# An antibody interface on a DUF5615 domain

A surface that mixes charged and nonpolar groups poses a chemical problem: a binder must cover the hydrocarbon while accommodating the charges beside it. The site considered here, on a DUF5615 domain-containing protein from an Acidimicrobiales bacterium, is such a surface, built chiefly from a helix and neighbouring loops. All structures and binding effects described below are computed, not measured.

Target: MRLLIDEMHSPRVAEALRADGWDAVALAEDGTLRGSPDARLLAVAVEAGRTMVTEDNGDFLRLAHLSRSEGNAHCGIIITASTRFYRGSVAYPNNLIEALRRFLAAPPVDGDTWVWWLS

Starting antibody Fv: VH: EVQLVESGGGVVQPGRSLRLSCAASEFTINEFTMHWVRQAPGKGLEWVALIVRGKNFKYYADSVKGRFTISRDNSKNTLYLQMNSLRAEDTAVYYCAREPPSSLLGFKEIEVWGQGTTVTVSS VL: EIVMTQSPAFMSATPGDKVNISCKASQDIKKKLNWYQQKPGEAAIFIIQEASKLQPGISPRFSGSGYGTDFTLTINNIESEDAAYYFCLQTFDFPFTFGGGTKVEIK

The two are predicted to dock like this:
Amino acid sequence: MRLLIDEMHSPRVAEALRADGWDAVALAEDGTLRGSPDARLLAVAVEAGRTMVTEDNGDFLRLAHLSRSEGNAHCGIIITASTRFYRGSVAYPNNLIEALRRFLAAPPVDGDTWVWWLS
Amino acid sequence: EVQLVESGGGVVQPGRSLRLSCAASEFTINEFTMHWVRQAPGKGLEWVALIVRGKNFKYYADSVKGRFTISRDNSKNTLYLQMNSLRAEDTAVYYCAREPPSSLLGFKEIEVWGQGTTVTVSS
Amino acid sequence: EIVMTQSPAFMSATPGDKVNISCKASQDIKKKLNWYQQKPGEAAIFIIQEASKLQPGISPRFSGSGYGTDFTLTINNIESEDAAYYFCLQTFDFPFTFGGGTKVEIK
Repeated sequence: MRLLIDEMHSPRVAEALRADGWDAVALAEDGTLRGSPDARLLAVAVEAGRTMVTEDNGDFLRLAHLSRSEGNAHCGIIITASTRFYRGSVAYPNNLIEALRRFLAAPPVDGDTWVWWLS
Repeated sequence: EVQLVESGGGVVQPGRSLRLSCAASEFTINEFTMHWVRQAPGKGLEWVALIVRGKNFKYYADSVKGRFTISRDNSKNTLYLQMNSLRAEDTAVYYCAREPPSSLLGFKEIEVWGQGTTVTVSS
Repeated sequence: EIVMTQSPAFMSATPGDKVNISCKASQDIKKKLNWYQQKPGEAAIFIIQEASKLQPGISPRFSGSGYGTDFTLTINNIESEDAAYYFCLQTFDFPFTFGGGTKVEIK
């Protein structure tokens, strides 16, 4: 499974996952995509064959709903609830990194076009 | 050489349907994001739709959303544009186009165009 | 939807001239702006990627610049074979939108 980590998250998340041997890239590492609309970023993720990792306060939940209703396939969306993975917490980003490690080691999802709230 | 050949254009009455085809040669259509673009007589170009490589992920211009459907048939190496409820403003030359796969994030942009097929919608 | 305003709509140039074509976006599109050349009866040719990246096989007489809302295609030392329609395309957000085009004639 290959991840694309949305720009609100620390670039250390992708770095840690790559150090483990996972294929993860952060949008913060690509200046040409910075500030792009979420619809554009979802299309980029699909073209790259990557699962989007993003918070619950952007447009991705709306876009995921539209994709389902329109029959658009995507490579999955992982929602990182901002109340669960609060970026102002001393636990952040280590708590997110650990949650993604558990997810990647034993994905609770199958196929494509799923939305999963990371636990 | 890499080629895209459009077909299926014609003269139709408003409210009718047409299906355009785009046959690809020298590359596998499913490995590339594919586009439809149109140009009305004496007008500029208008982007119509895309379908993302390897996935059934599609996007449409507002002017055609709900009426047009982009699709591909990998067994025939062919891209389609199903055009329903045609209107006079849909009169145009329709081009299919290929976007190269990215080795990094982001779109590589449209690089290869067909020669076009003409659709005329008139009473 | 992002409106692309291209100017001039038409120009006439003499061989050897330097020609500038402007494309302006209705909002910040970063550098997500492409340039295309289309000769009469031919398919469009991709010439500049992301405001400034010259495509392989395209003459180095062509260059592009800009970021945000204001973009320019420059043709240095223009030649008779450069007579064509030139279009910009923004790929920042859906729907993708073209400029109205610039017809360049060579005297």

Numbering runs sequentially along each chain. Antibody residues carry the prefix VH or VL, and unprefixed residues belong to the target. Each variant is compared with the parent sequence, the best design up to that point.

At the outset, CDR-H2 lies against the helix at V46 and E47, CDR-H3 reaches from that helix to L4 and L33, and the light chain meets T32 through R40.

## The loop from D30 to P37

If the binder takes on VL K31->R, its engagement with the target will likely be preserved. The lysine in CDR-L1 only grazes T32, whereas arginine rests against it. The charge is unchanged and the closer fit brings no clear benefit, so the swap is not retained.

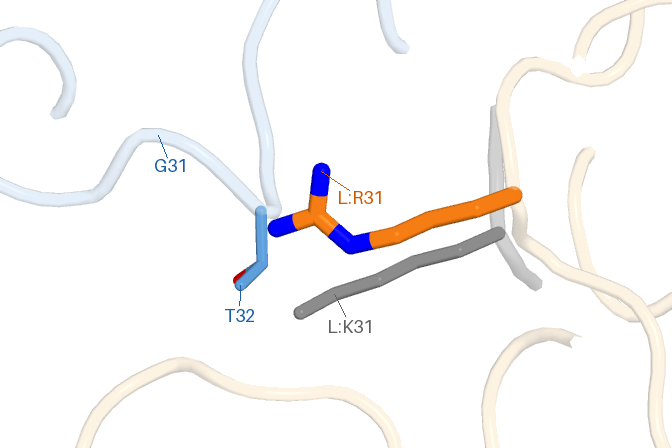
VL K31->R beside G31 and T32, with the old side chain gray, the new one orange and target residues blue. The close-ups each come from a single predicted structure, whose polar contacts are dashed; the text goes by what most predictions agree on, which may be fewer bonds.

Binding under VH Y59->F/VH L105->I/VL D93->M is predicted to be about the same. VH position 59 stays peripheral, and methionine lies on P37 as aspartate did. Isoleucine keeps only D30 from the leucine's contacts with L4, V25, D30 and L33, suggesting some latitude for an aliphatic residue here. The parent sequence stands.

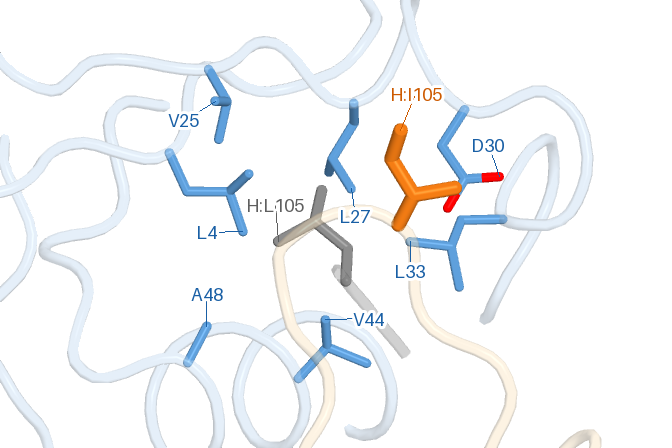
VH L105->I among L4, V25, L27, D30, L33, V44 and A48.

Once VH V52->A/VL F92->Y is in the sequence, predicted affinity is much lower. Valine in CDR-H2 covers V46 and E47, but alanine scarcely reaches V46. Tyrosine in CDR-L3 keeps the phenylalanine's contacts with S36 and P37 and hydrogen-bonds to the G35 backbone. Lost nonpolar cover is a plausible cause, though neither swap is isolated, and both are discarded.

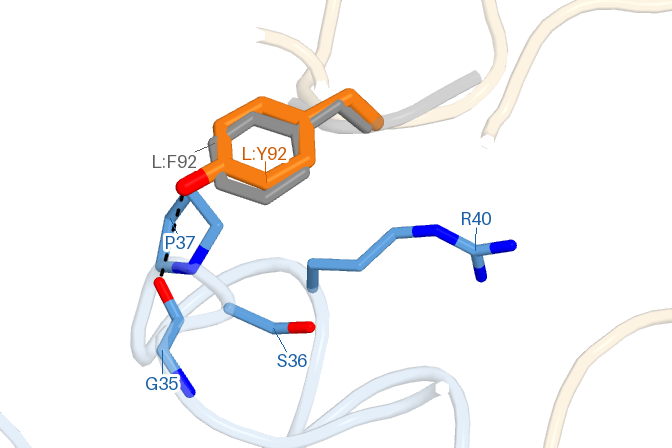
VL F92->Y with G35, S36, P37 and R40.

## CDR-H2 and the helix face

In silico, VH F57->H/VH K58->Q should lower affinity sharply. In the parent sequence, VH F57 lies across L42, A43, V46 and N72, while the VH K58 backbone hydrogen-bonds to N72. The variant cannot be placed reliably, so its contacts are unknown, but a smaller, polar ring would be expected to suit this largely nonpolar patch poorly. Neither swap is kept.

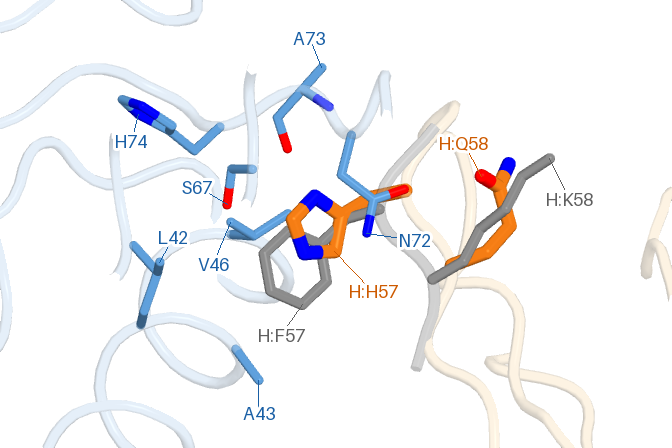
VH F57->H/VH K58->Q with L42, A43, V46, S67, N72, A73 and H74.

If the binder takes on VH Y59->R/VL T91->G, its engagement will likely be impaired. Arginine replaces a marginal tyrosine and forms a salt bridge with E47, but glycine loses the backbone hydrogen bond from VL position 91 to R40. The antibody also shifts, drawing VH V52 and VH K55 off V46 and bringing VH R53 near the like-charged R2. The new ion pair apparently cannot compensate, and the variant is dropped.

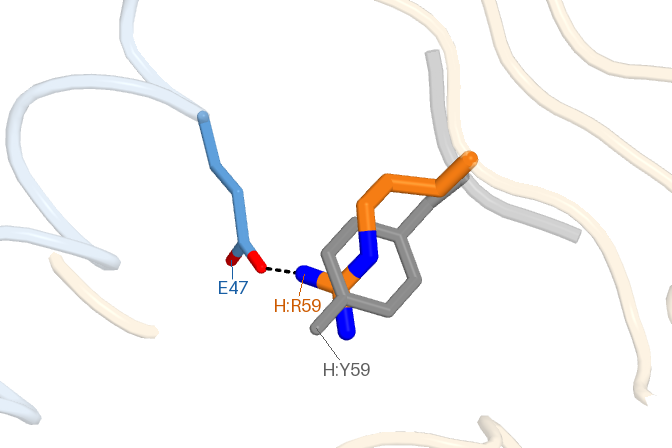
VH Y59->R and E47, with the old binder laid onto the new pose.

Binding under VH N56->T is modelled as weaker. The asparagine forms a backbone-to-backbone hydrogen bond with A73, whereas threonine only brushes G71, N72 and A73, and a salt bridge between VH K55 and D112 disappears. A β-branched residue may disfavour the local backbone shape that asparagine allows. Asparagine stays.

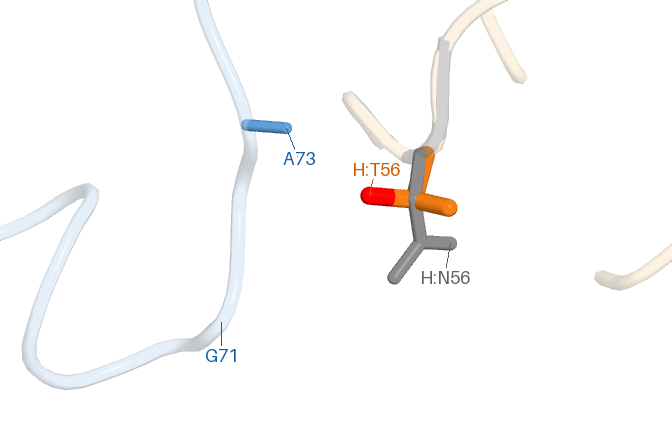
VH N56->T near G71 and A73.

Once VH K58->Q/VH L105->H/VL T91->W is in the sequence, affinity is expected to be lower. Glutamine and tryptophan preserve the backbone bonds to N72 and R40, respectively. Histidine, however, withdraws from the nonpolar cluster of L4, V25 and L33 to graze D30, and the bridge to D112 is again lost. The polar ring is the likeliest culprit, without being isolated, and the parent sequence is retained.

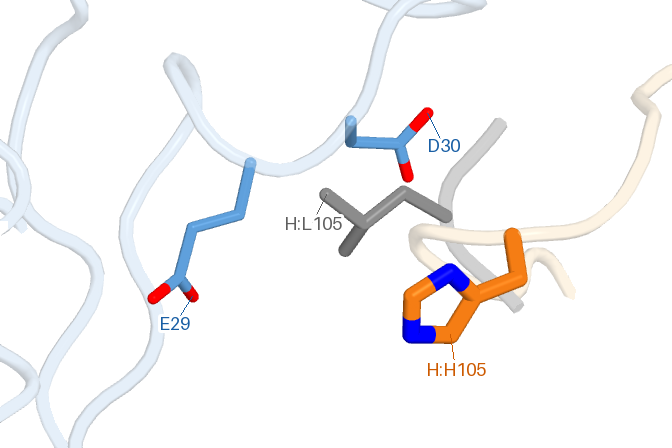
VH L105->H near E29 and D30, with the old binder laid onto the new pose.

## The helix from R40 to E47

In silico, VH K108->A/VL K32->Q should raise affinity. VH K108, in CDR-H3, has no stable target contact, and its replacement just reaches R40. VL K32 hydrogen-bonds to the T32 backbone but places a positive charge near R40, while glutamine lies lightly against T32 and L33. Relief of repulsion may outweigh the lost bond, although the credit cannot be divided between the swaps. This variant becomes the parent sequence.

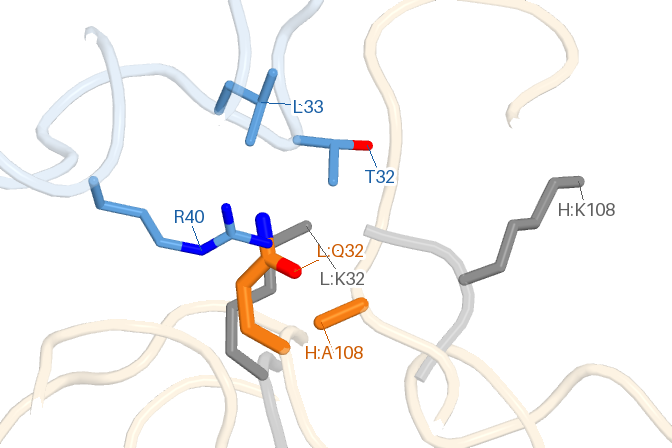
VH K108->A/VL K32->Q with T32, L33 and R40.

If the binder takes on VH V52->S, its engagement will likely be impaired. Like alanine earlier, serine gives up E47 and hardly meets V46. Contacts of VH N56 with G71 and VH F57 with N72 also vanish. This single swap suggests that valine's nonpolar bulk helps seat CDR-H2, and valine remains.

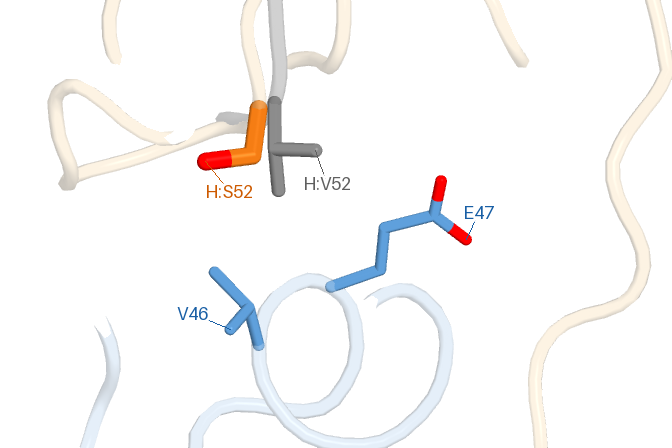
VH V52->S beside V46 and E47.

Binding under VH A108->L is predicted to improve. Where alanine only skims R40, leucine extends onto A43, V44 and E47, and the VH F107 backbone gains a hydrogen bond to E47. Covering the helix with an uncharged, aliphatic side chain probably explains the gain, which comes despite losing the bridge to D112 and the contact of VL F94 with R40. Leucine enters the parent sequence.

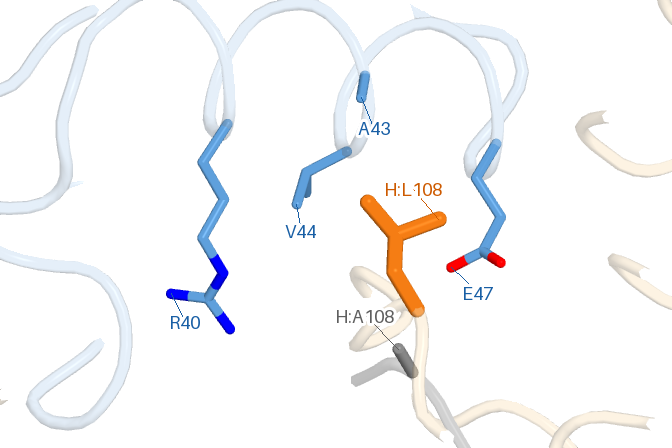
VH A108->L with R40, A43, V44 and E47.

Once VH K55->R/VH F107->L/VL K31->R is in the sequence, computed affinity is higher. VH R55 rests on V46 as lysine did, and VL R31 exchanges the lysine's T32 contacts for a hydrogen bond to the G31 backbone. VH F107, by now lying on T32, gives way to a leucine that covers both T32 and L33 but lacks the backbone bond to E47. VH L105 trades D30 for V44, while VH L108 releases A43 and E47. Better nonpolar packing by CDR-H3 is a possible explanation, and all three swaps are carried forward.

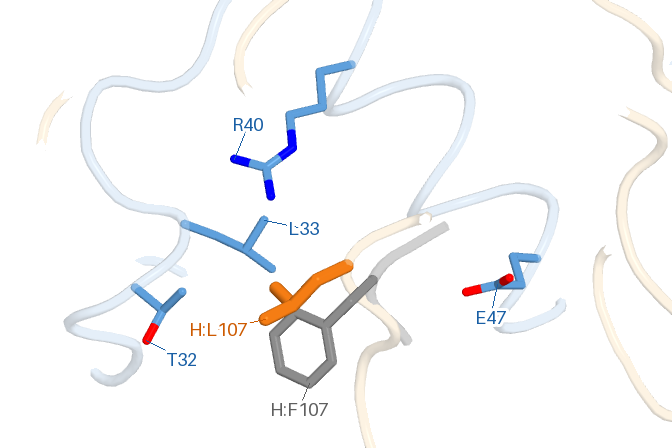
VH F107->L with T32, L33, R40 and E47.

## The light-chain loops and CDR-H3

In silico, VL T91->A should leave affinity essentially unaltered. The hydrogen bond to R40 uses the antibody's backbone and survives, so the threonine hydroxyl appears dispensable. New contacts elsewhere, including a salt bridge from VH R53 to E47, bring no net advantage, and the swap is not adopted.

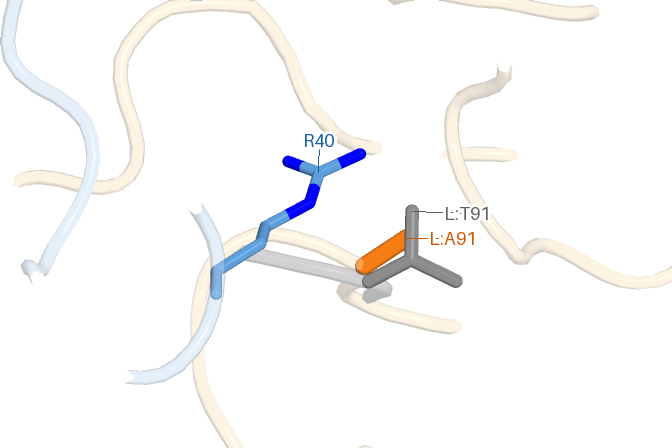
VL T91->A beside R40.

If the binder takes on VH L105->R/VH G106->N/VL F92->S, its engagement will likely be severely impaired. Arginine abandons L4, L33 and V44 for a faint contact with T32, asparagine loses the glycine's light contacts, and the neighbouring leucines rearrange. Serine cannot reproduce the phenyl ring's cover of G35, S36 and P37. Polar substitution at two packing sites plausibly accounts for the loss, and the variant is rejected.

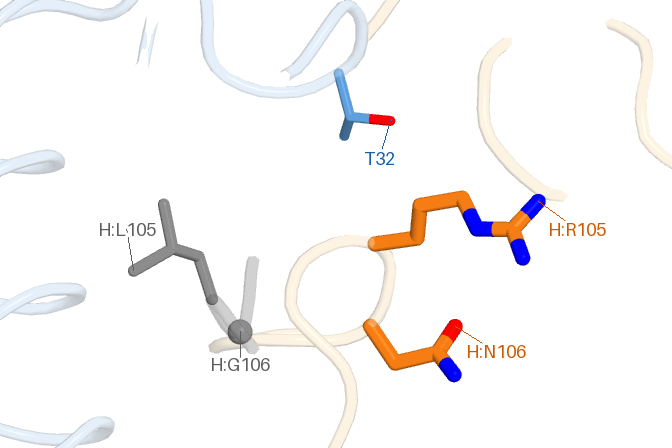
VH L105->R/VH G106->N and T32, with the old binder laid onto the new pose.

Binding under VH Y59->L/VL F92->P/VL D93->A is predicted to be far weaker. VH position 59 remains marginal, but proline and alanine retain only glancing contact with P37, which both original residues covered. Proline also restricts the CDR-L3 backbone, and VH L105 slips off L4 and V44. Loss of the aromatic ring may again matter, though other swaps accompany it. None is kept.

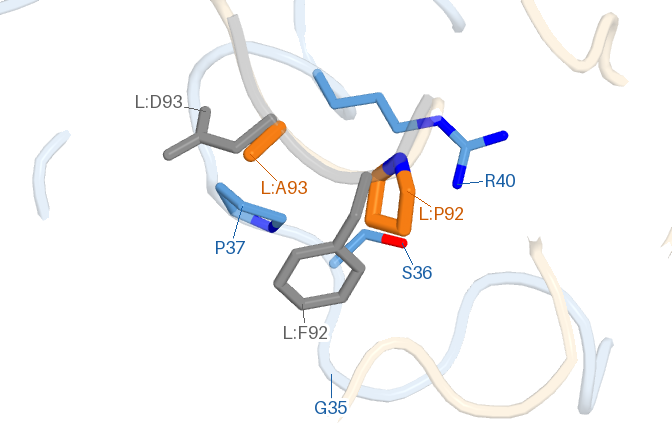
VL F92->P/VL D93->A with G35, S36, P37 and R40.

Once VL R31->K is in the sequence, predicted affinity is about unchanged. Lysine rests on T32 in place of the arginine's bond to G31. The reversal suggests that the earlier triple swap owes its gain mainly to the heavy chain. The parent sequence keeps arginine.

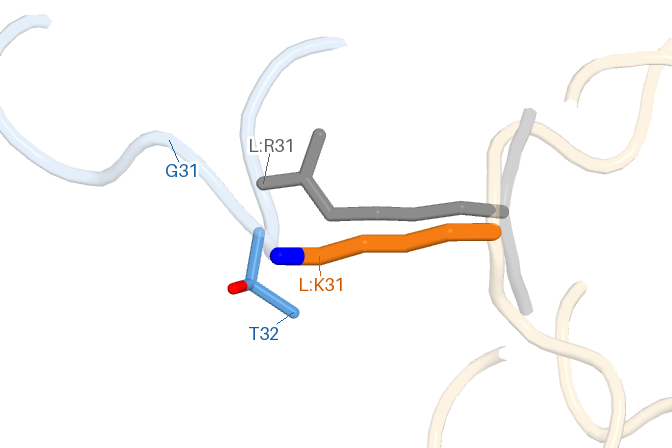
VL R31->K beside G31 and T32.

## What the target asks of a binder

The best design carries VH K55->R/VH F107->L/VH K108->L/VL K31->R/VL K32->Q. It is predicted to bind far better than the starting antibody, with a confidently modelled interface in which VL Q32 now hydrogen-bonds to R40.

Final Fv: VH: EVQLVESGGGVVQPGRSLRLSCAASEFTINEFTMHWVRQAPGKGLEWVALIVRGRNFKYYADSVKGRFTISRDNSKNTLYLQMNSLRAEDTAVYYCAREPPSSLLGLLEIEVWGQGTTVTVSS VL: EIVMTQSPAFMSATPGDKVNISCKASQDIKRQLNWYQQKPGEAAIFIIQEASKLQPGISPRFSGSGYGTDFTLTINNIESEDAAYYFCLQTFDFPFTFGGGTKVEIK

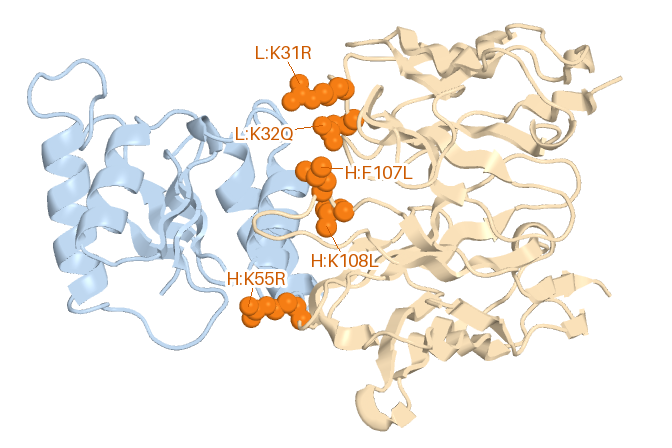
The final complex, with the target pale blue, the binder pale orange and side chains that differ from the start as orange spheres.

The predictions favor nonpolar cover of the helix and its adjoining loop. Single swaps support valine at VH 52 against V46, leucine at VH 108 near V44, and asparagine over threonine at VH 56. Combined swaps, less decisively, support aliphatic residues at VH 105 and VH 107 around L33, phenylalanine at VH 57 on the helix, and phenylalanine at VL 92 over P37.

Near R40, the models favor neutral side chains and an intact backbone bond from VL 91, where threonine or alanine serves. VL 31 accepts lysine or arginine. The changes to avoid are those that crowd R40 with positive charge, shrink or polarize the packing residues, or gain a salt bridge to E47 at the expense of contact with V46.